Fitting a nanobody to the acidic loops of a DUF1540 protein

How does a binder grip a surface made mostly of loops, rich in carboxylates and exposed backbone, with little hydrophobic area? Polar groups give up water when buried, so they need well-placed partners in return. This site on a DUF1540 domain-containing protein from Clostridia poses that problem.

Target sequence: MGNLNCNAASCMHNCDNQCCLNSICVEGSLACQCDETCCSDYEHQKHGSTNMCHIPKDSLTISCQATNCIYNTNKKCDADHVDISGIKAVTENDTVCTTFQARG

Starting nanobody: EVQLLESGGGEVQPGGSLRLSCAASGFISRRDYLSWYRQAPGKQREWVSTISYEGGTAYAESVKGRFTISRDNAKNTLYLQMSSLRAEDTAVYYCAKLKIFYSDFSVERVDYWGQGTLVTVKP

This is the structural model for those sequences.
Amino acid sequence: MGNLNCNAASCMHNCDNQCCLNSICVEGSLACQCDETCCSDYEHQKHGSTNMCHIPKDSLTISCQATNCIYNTNKKCDADHVDISGIKAVTENDTVCTTFQARG
Amino acid sequence: EVQLLESGGGEVQPGGSLRLSCAASGFISRRDYLSWYRQAPGKQREWVSTISYEGGTAYAESVKGRFTISRDNAKNTLYLQMSSLRAEDTAVYYCAKLKIFYSDFSVERVDYWGQGTLVTVKP
């Protein structure tokens, strides 16, 4: 469980830079850099839709396939705080876990 | 745009070896992954192996220890060295380029496909 900040305002699950899902998955199984990761739970808001965010979560389960990240333990994220970037995202591939840090 | 062209397919006896090549033209970023997929007759296309620009590799369980993926970044060429071939390895093998290596190996998330090269392992 960890704190999440997400600036992908175009995601239907985003509310005030927080996420309304109970869990997300970060993909990028061979990632060596953060821009090789993404949030696979991103869903683009459709034009003309009112997207009412459910209650944003203070913490949520963050699964992670990027096993080269120092915060990855058994495909779960140990980081106290995770940042997902995606200011101009239109697909999930436009999102990035900026907390990612490769093992050394 | 990126174009991928496979070669090296052919007929081989069980236990034999083949080396596939995939020549890539166009721009391949240092952050792009190159992969091999295969499709046996009447089956869905399945993931075989992936290599990162830095040389990190992953293999499907069915081919571990028998297949070796490699790439020559200077020549923009991907290779698959196949050994200990079995009848179940008969398939069309496809070269693929992708931006994110997803854990479900989704074919829908592949950016570019090659035309494929046929590998036939005689019974």

All structures and binding outcomes here are computer predictions, not measurements. Numbering runs sequentially along each chain rather than by an antibody scheme, and residues belong to the binder unless assigned to the target.

1. What happens on mutating Phe101 to Arg in CDR3? Prediction: binding is about unchanged, and the starting design stays. Phe101 lies against target Ser29 and Leu30, with a backbone hydrogen bond to the serine. In a shifted pose, Arg forms a salt bridge with target Glu92 instead, while Arg31 loses its bridge to target Asp35. Gains and losses may cancel.

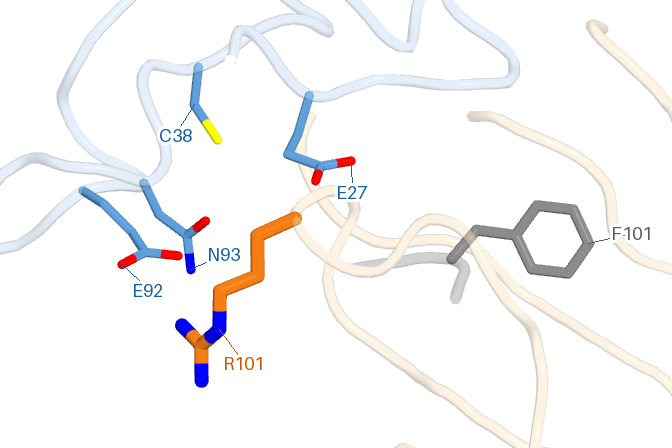
Phe101 to Arg near target Glu27 and Glu92, with the old binder laid onto the new pose, the old side chain gray, the new orange and target residues blue. In every panel, a dashed line is a polar contact in that particular model; the description keeps to bonds found in a majority of the models.

2. What follows from Arg31 to Trp in CDR1 with Ser103 to Thr in CDR3? Prediction: the pair greatly impairs binding. Arg31 had paired with target Asp35 and hydrogen-bonded to target Gln33, while Ser103 bonded to target Glu27. The variant cannot be placed reliably. Lost charge or added bulk could be responsible, but neither mutation is isolated.

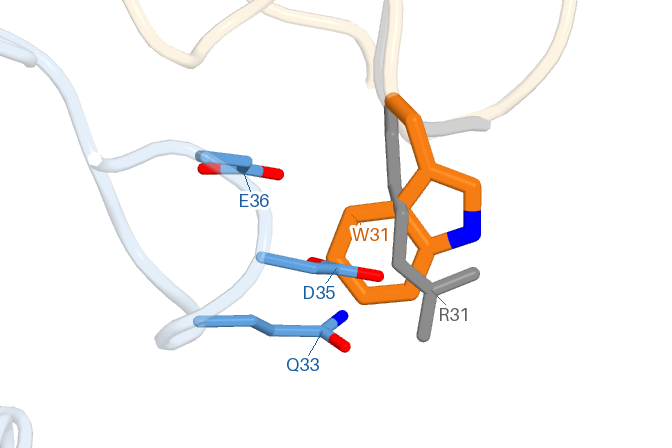
Arg31 to Trp, laid onto the earlier pose, near target Gln33, Asp35 and Glu36.

3. How about Arg30 to Lys in CDR1 with Ser52 to Gly in CDR2? Prediction: binding improves, and both mutations carry forward into the best design so far. Neither position touches the target consistently, before or after, so the contacts do not explain the gain.

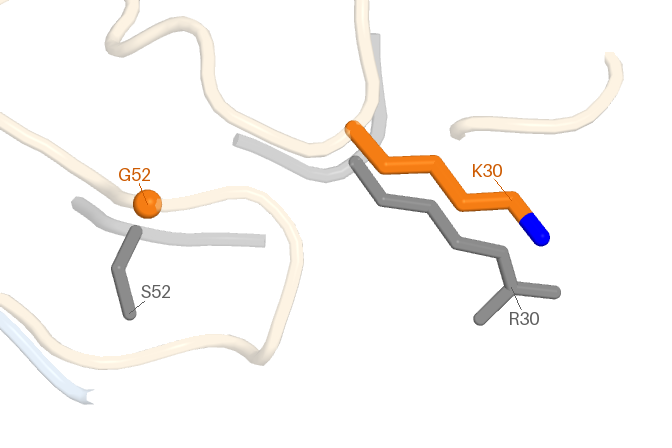
Arg30 to Lys and Ser52 to Gly, with no target residue close enough to draw.

4. What comes of Gly56 to Ala in CDR2 with Lys99 to Arg in CDR3? Prediction: binding stays much the same, and neither is kept. Ala56 and Ala58 settle against target Leu30, and the hydrogen bond from position 99 moves from the backbone of target Asn93 to that of target Asp35. Arg31 loses contact with target Gln33 and Glu36, perhaps offsetting the added packing.

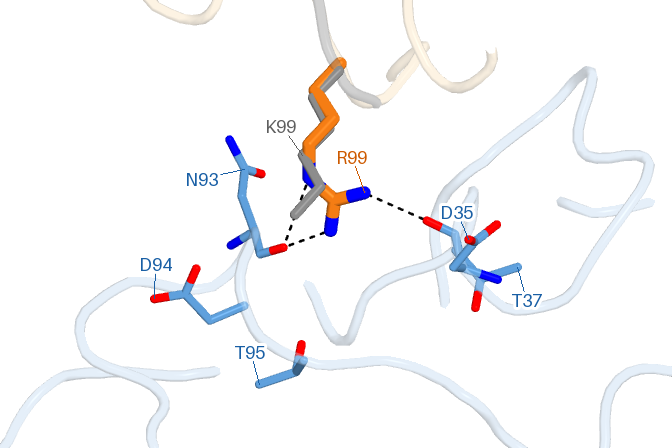
Lys99 to Arg near target Asp35, Thr37 and Asn93.

5. How does Ile100 to Pro in CDR3 fare? Prediction: it impairs binding. Ile100 nestles among target Glu27, Glu36, Thr37 and Cys38, whereas Pro only grazes target Asn93. The pose shifts, and Arg31 trades its salt bridge for bonds to the target backbone. Proline's compact, rigid ring probably cannot fill the space that isoleucine occupies.

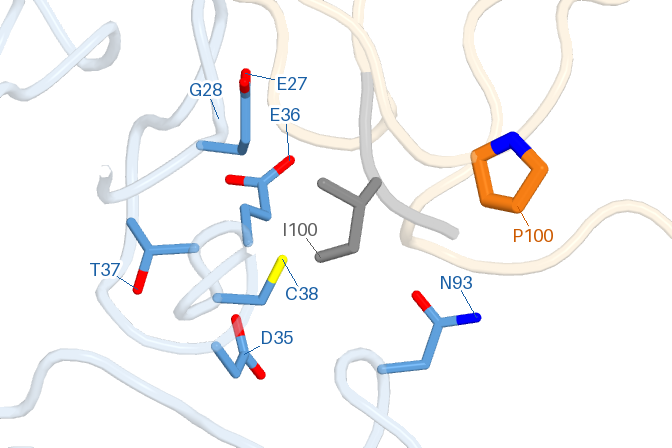
Ile100 to Pro near target Glu36, Thr37, Cys38 and Asn93.

6. What if Ile100 to His accompanies Arg109 to Asn, also in CDR3? Prediction: together they impair binding. His gives up the isoleucine's packing and merely brushes target Asn93, while neutral Asn109 loses the salt bridge to target Glu92. Either loss could matter.

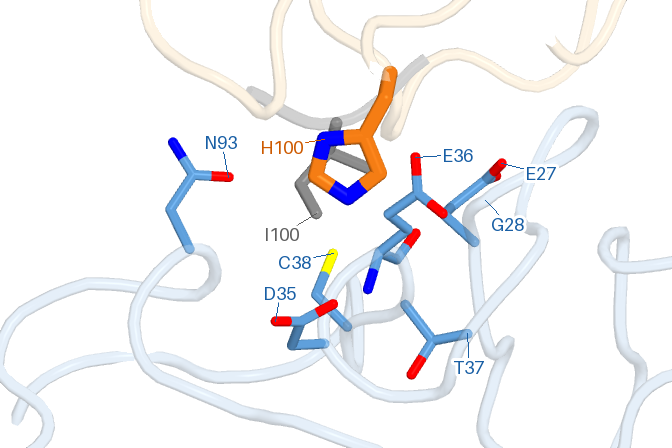
Ile100 to His near target Glu36, Thr37, Cys38 and Asn93.

7. What about Ile100 to Tyr with Arg109 to Lys? Prediction: binding is severely impaired. In a shifted pose, Tyr still meets target Glu36, Thr37 and Cys38 and adds a hydrogen bond to the threonine's backbone. However, Lys109 does not hold target Glu92, and Arg31 loses its bridge to target Asp35. Accommodating the larger ring may cost interactions elsewhere, though the two mutations cannot be separated.

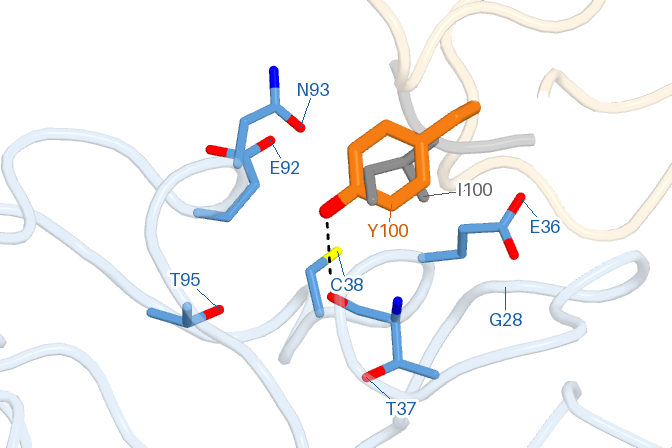
Ile100 to Tyr near target Glu36, Thr37, Cys38 and Asn93.

8. What does Ile100 to Arg do alone? Prediction: it sharply impairs binding. The isoleucine's packing gives way to no dependable bound arrangement. Despite the nearby target Glu27 and Glu36, this position seems to depend on shape and nonpolar contact more than on complementary charge.

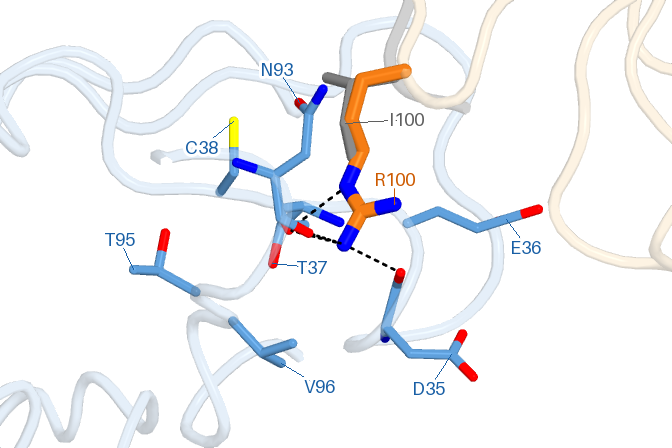
Ile100 to Arg near target Asp35, Glu36, Thr37 and Cys38.

9. How do Ile100 to His and Phe101 to Met fare together? Prediction: this variant impairs binding. His leaves the isoleucine's contacts for a hydrogen bond to target Asn93. Met loses the phenylalanine's hold on target Ser29 and Leu30 and makes only glancing contacts. The new polar bond apparently cannot repay the lost packing.

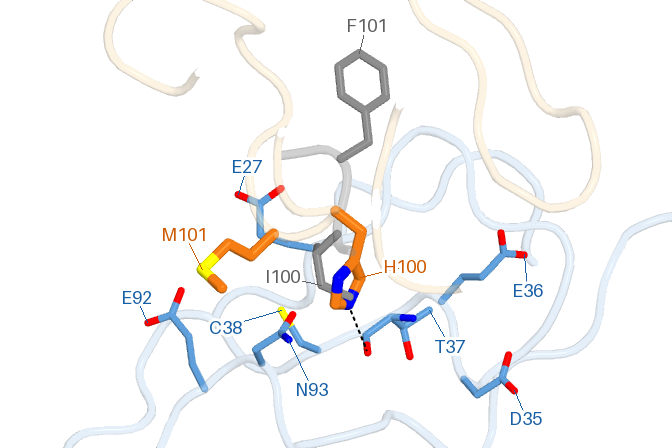
Ile100 to His and Phe101 to Met near target Glu27, Cys38 and Asn93.

10. What is the effect of Ser103 to Ala? Prediction: binding is greatly impaired. Ser103 bonds to target Glu27 through both backbone and side chain and rests against target Gln65, while the Ala variant has no trustworthy pose. Since only a hydroxyl is removed, its bond to the carboxylate is probably important in this arrangement.

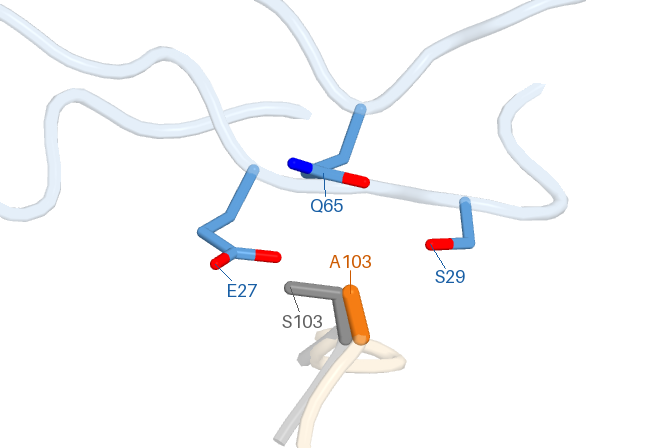
Ser103 to Ala near target Glu27, Ser29 and Gln65.

11. What results from Tyr33 to Val in CDR1 with Phe101 to Tyr? Prediction: the combination strongly impairs binding. Tyr33 had lain against target Leu30 and Glu36, bonding to the former's backbone and the latter's side chain, with Phe101 also covering that leucine. Val lacks tyrosine's reach and hydroxyl, but without a reliable pose the blame cannot be divided.

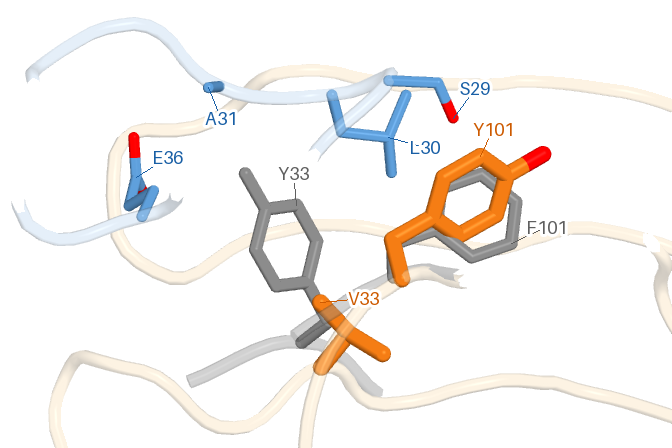
Tyr33 to Val and Phe101 to Tyr near target Ser29, Leu30 and Glu36.

12. What does Phe101 to Arg do with Lys30 and Gly52 present? Prediction: it improves binding and joins the best design so far. Position 101 again leaves target Ser29 and Leu30 for a salt bridge with target Glu92, and the pose shifts as Arg31 turns to the target backbone. This time Lys30 takes over the bridge to target Asp35 that Arg31 gives up. That compensation may explain why a previously neutral mutation now helps.

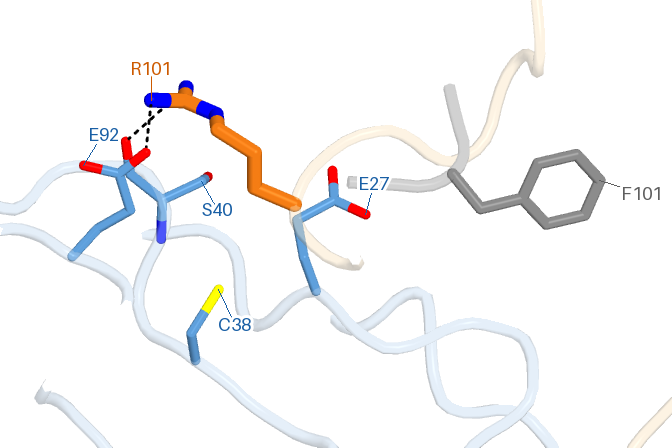
Phe101 to Arg near target Glu27, Ser40 and Glu92, with the old binder laid onto the new pose.

13. How does Arg31 to Asn fare? Prediction: it impairs binding by a wide margin. Arg31 now donates hydrogen bonds to the backbone of target Asp35, Thr37, Asn93 and Thr95. Asn still touches target Asn93 but makes none of these bonds, probably because it is too short and lacks the positive charge that carbonyl oxygens favor.

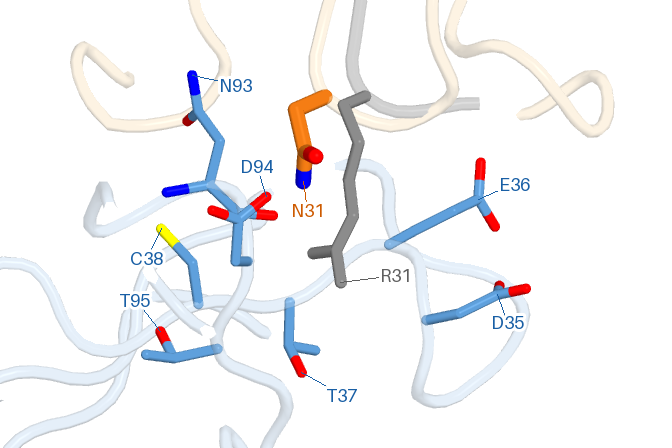
Arg31 to Asn near target Asp35, Thr37, Asn93 and Thr95.

14. What follows from Ile100 to Asn? Prediction: binding is heavily impaired. In the current pose, Ile rests on target Glu36 and Thr37. Asn only skims the surface, and Lys30 loses its bridge to target Asp35. Roughly similar size appears insufficient when a polar amide replaces branched hydrocarbon.

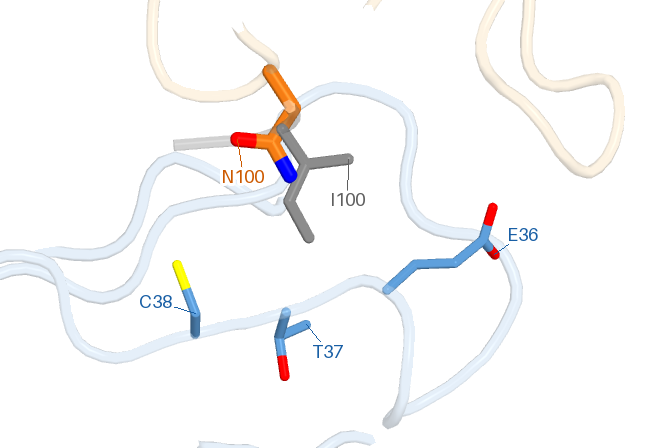
Ile100 to Asn near target Glu36, Thr37 and Cys38.

15. What about Ser103 to Tyr? Prediction: the mutation impairs binding. Both residues lie against target Gln65, and the variant even adds packing from Ile100 to target Cys38 and from Arg101 to target Glu27. The contacts leave this result unexplained.

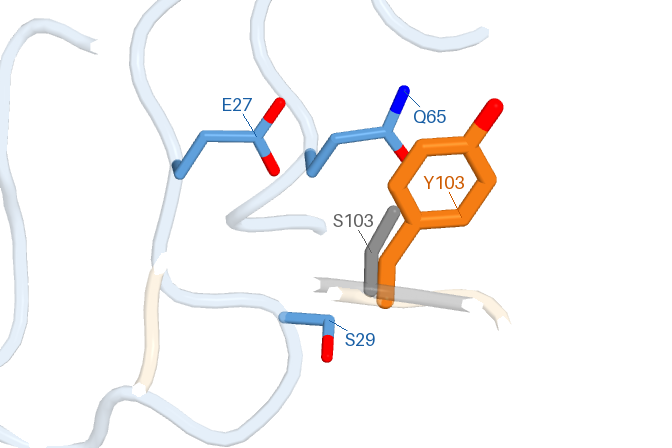
Ser103 to Tyr near target Glu27, Ser29 and Gln65.

16. What happens with Ile51 to Met in CDR2 plus Ile100 to Arg? Prediction: the pair drastically impairs binding. Ile51 had scarcely reached target Leu30, whereas Ile100 sat against target Glu36 and Thr37. No credible pose emerges. Arg100 is the likelier cause, since it does the same alone in variant 8.

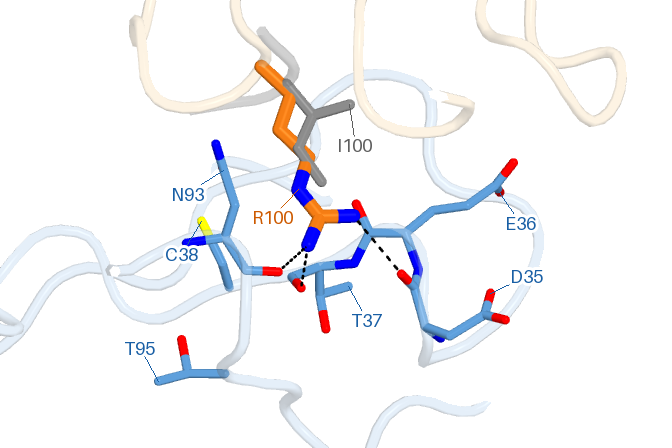
Ile100 to Arg near target Glu36, Thr37, Cys38 and Asn93.

17. What is the effect of Arg31 to Lys? Prediction: binding improves, and the mutation is kept. Lys preserves the bonds to the backbone of target Asp35, Thr37 and Thr95, and touches target Asn93 without bonding to it. Lys30 gains packing against target Asp35, Tyr33 bonds to target Ser29, and Ile100 exchanges target Glu36 for target Cys38. The compact ammonium group may suit these carbonyls while letting its neighbors settle.

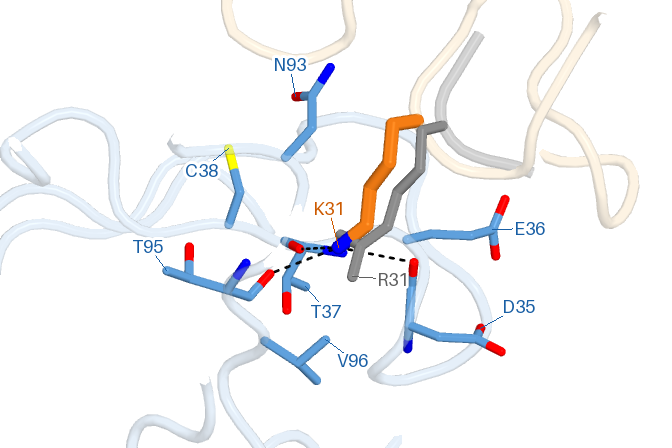
Arg31 to Lys near target Asp35, Thr37, Asn93 and Thr95.

The best design overall is variant 17, which combines Arg30 to Lys, Arg31 to Lys, Ser52 to Gly and Phe101 to Arg. It is predicted to bind far better than the start, with a confidently modelled interface.

Final sequence: EVQLLESGGGEVQPGGSLRLSCAASGFISKKDYLSWYRQAPGKQREWVSTIGYEGGTAYAESVKGRFTISRDNAKNTLYLQMSSLRAEDTAVYYCAKLKIRYSDFSVERVDYWGQGTLVTVKP

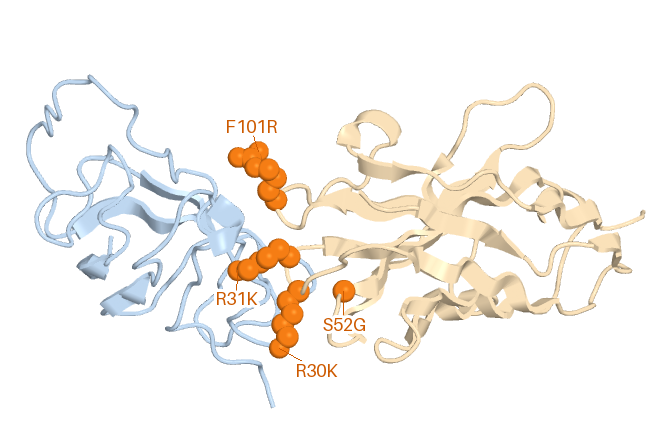
The final complex, with the target pale blue, the binder pale orange and side chains that differ from the start as orange spheres.

For this target, the predictions favor positive charges with specific partners: Lys30 at target Asp35, Arg101 at target Glu92, and Lys31 among the backbone carbonyls of target Asp35, Thr37 and Thr95. Position 31 appears to need a long cationic side chain, with Lys ahead of Arg. Arg101 helps only in the background containing Lys30 and Gly52, so a charge has to be judged alongside its neighbors.

They also favor branched, nonpolar Ile100 against target Gly28, Thr37 and Cys38, and small, polar Ser103, which ends up hydrogen-bonded to target Gln65. Tyr33, Thr50 and Phe105 cover target Leu30, while the backbones of Tyr53 and Glu54 bond to target Glu36, though no variant tests these residues individually.

The predictions argue against a short neutral residue at 31, against removing the hydroxyl or adding a ring at 103, and against proline, polar or charged residues at 100, where aromatic replacements also fare poorly in paired mutations. Even on this acidic surface, added positive charge is expected to help only where the side chain fits.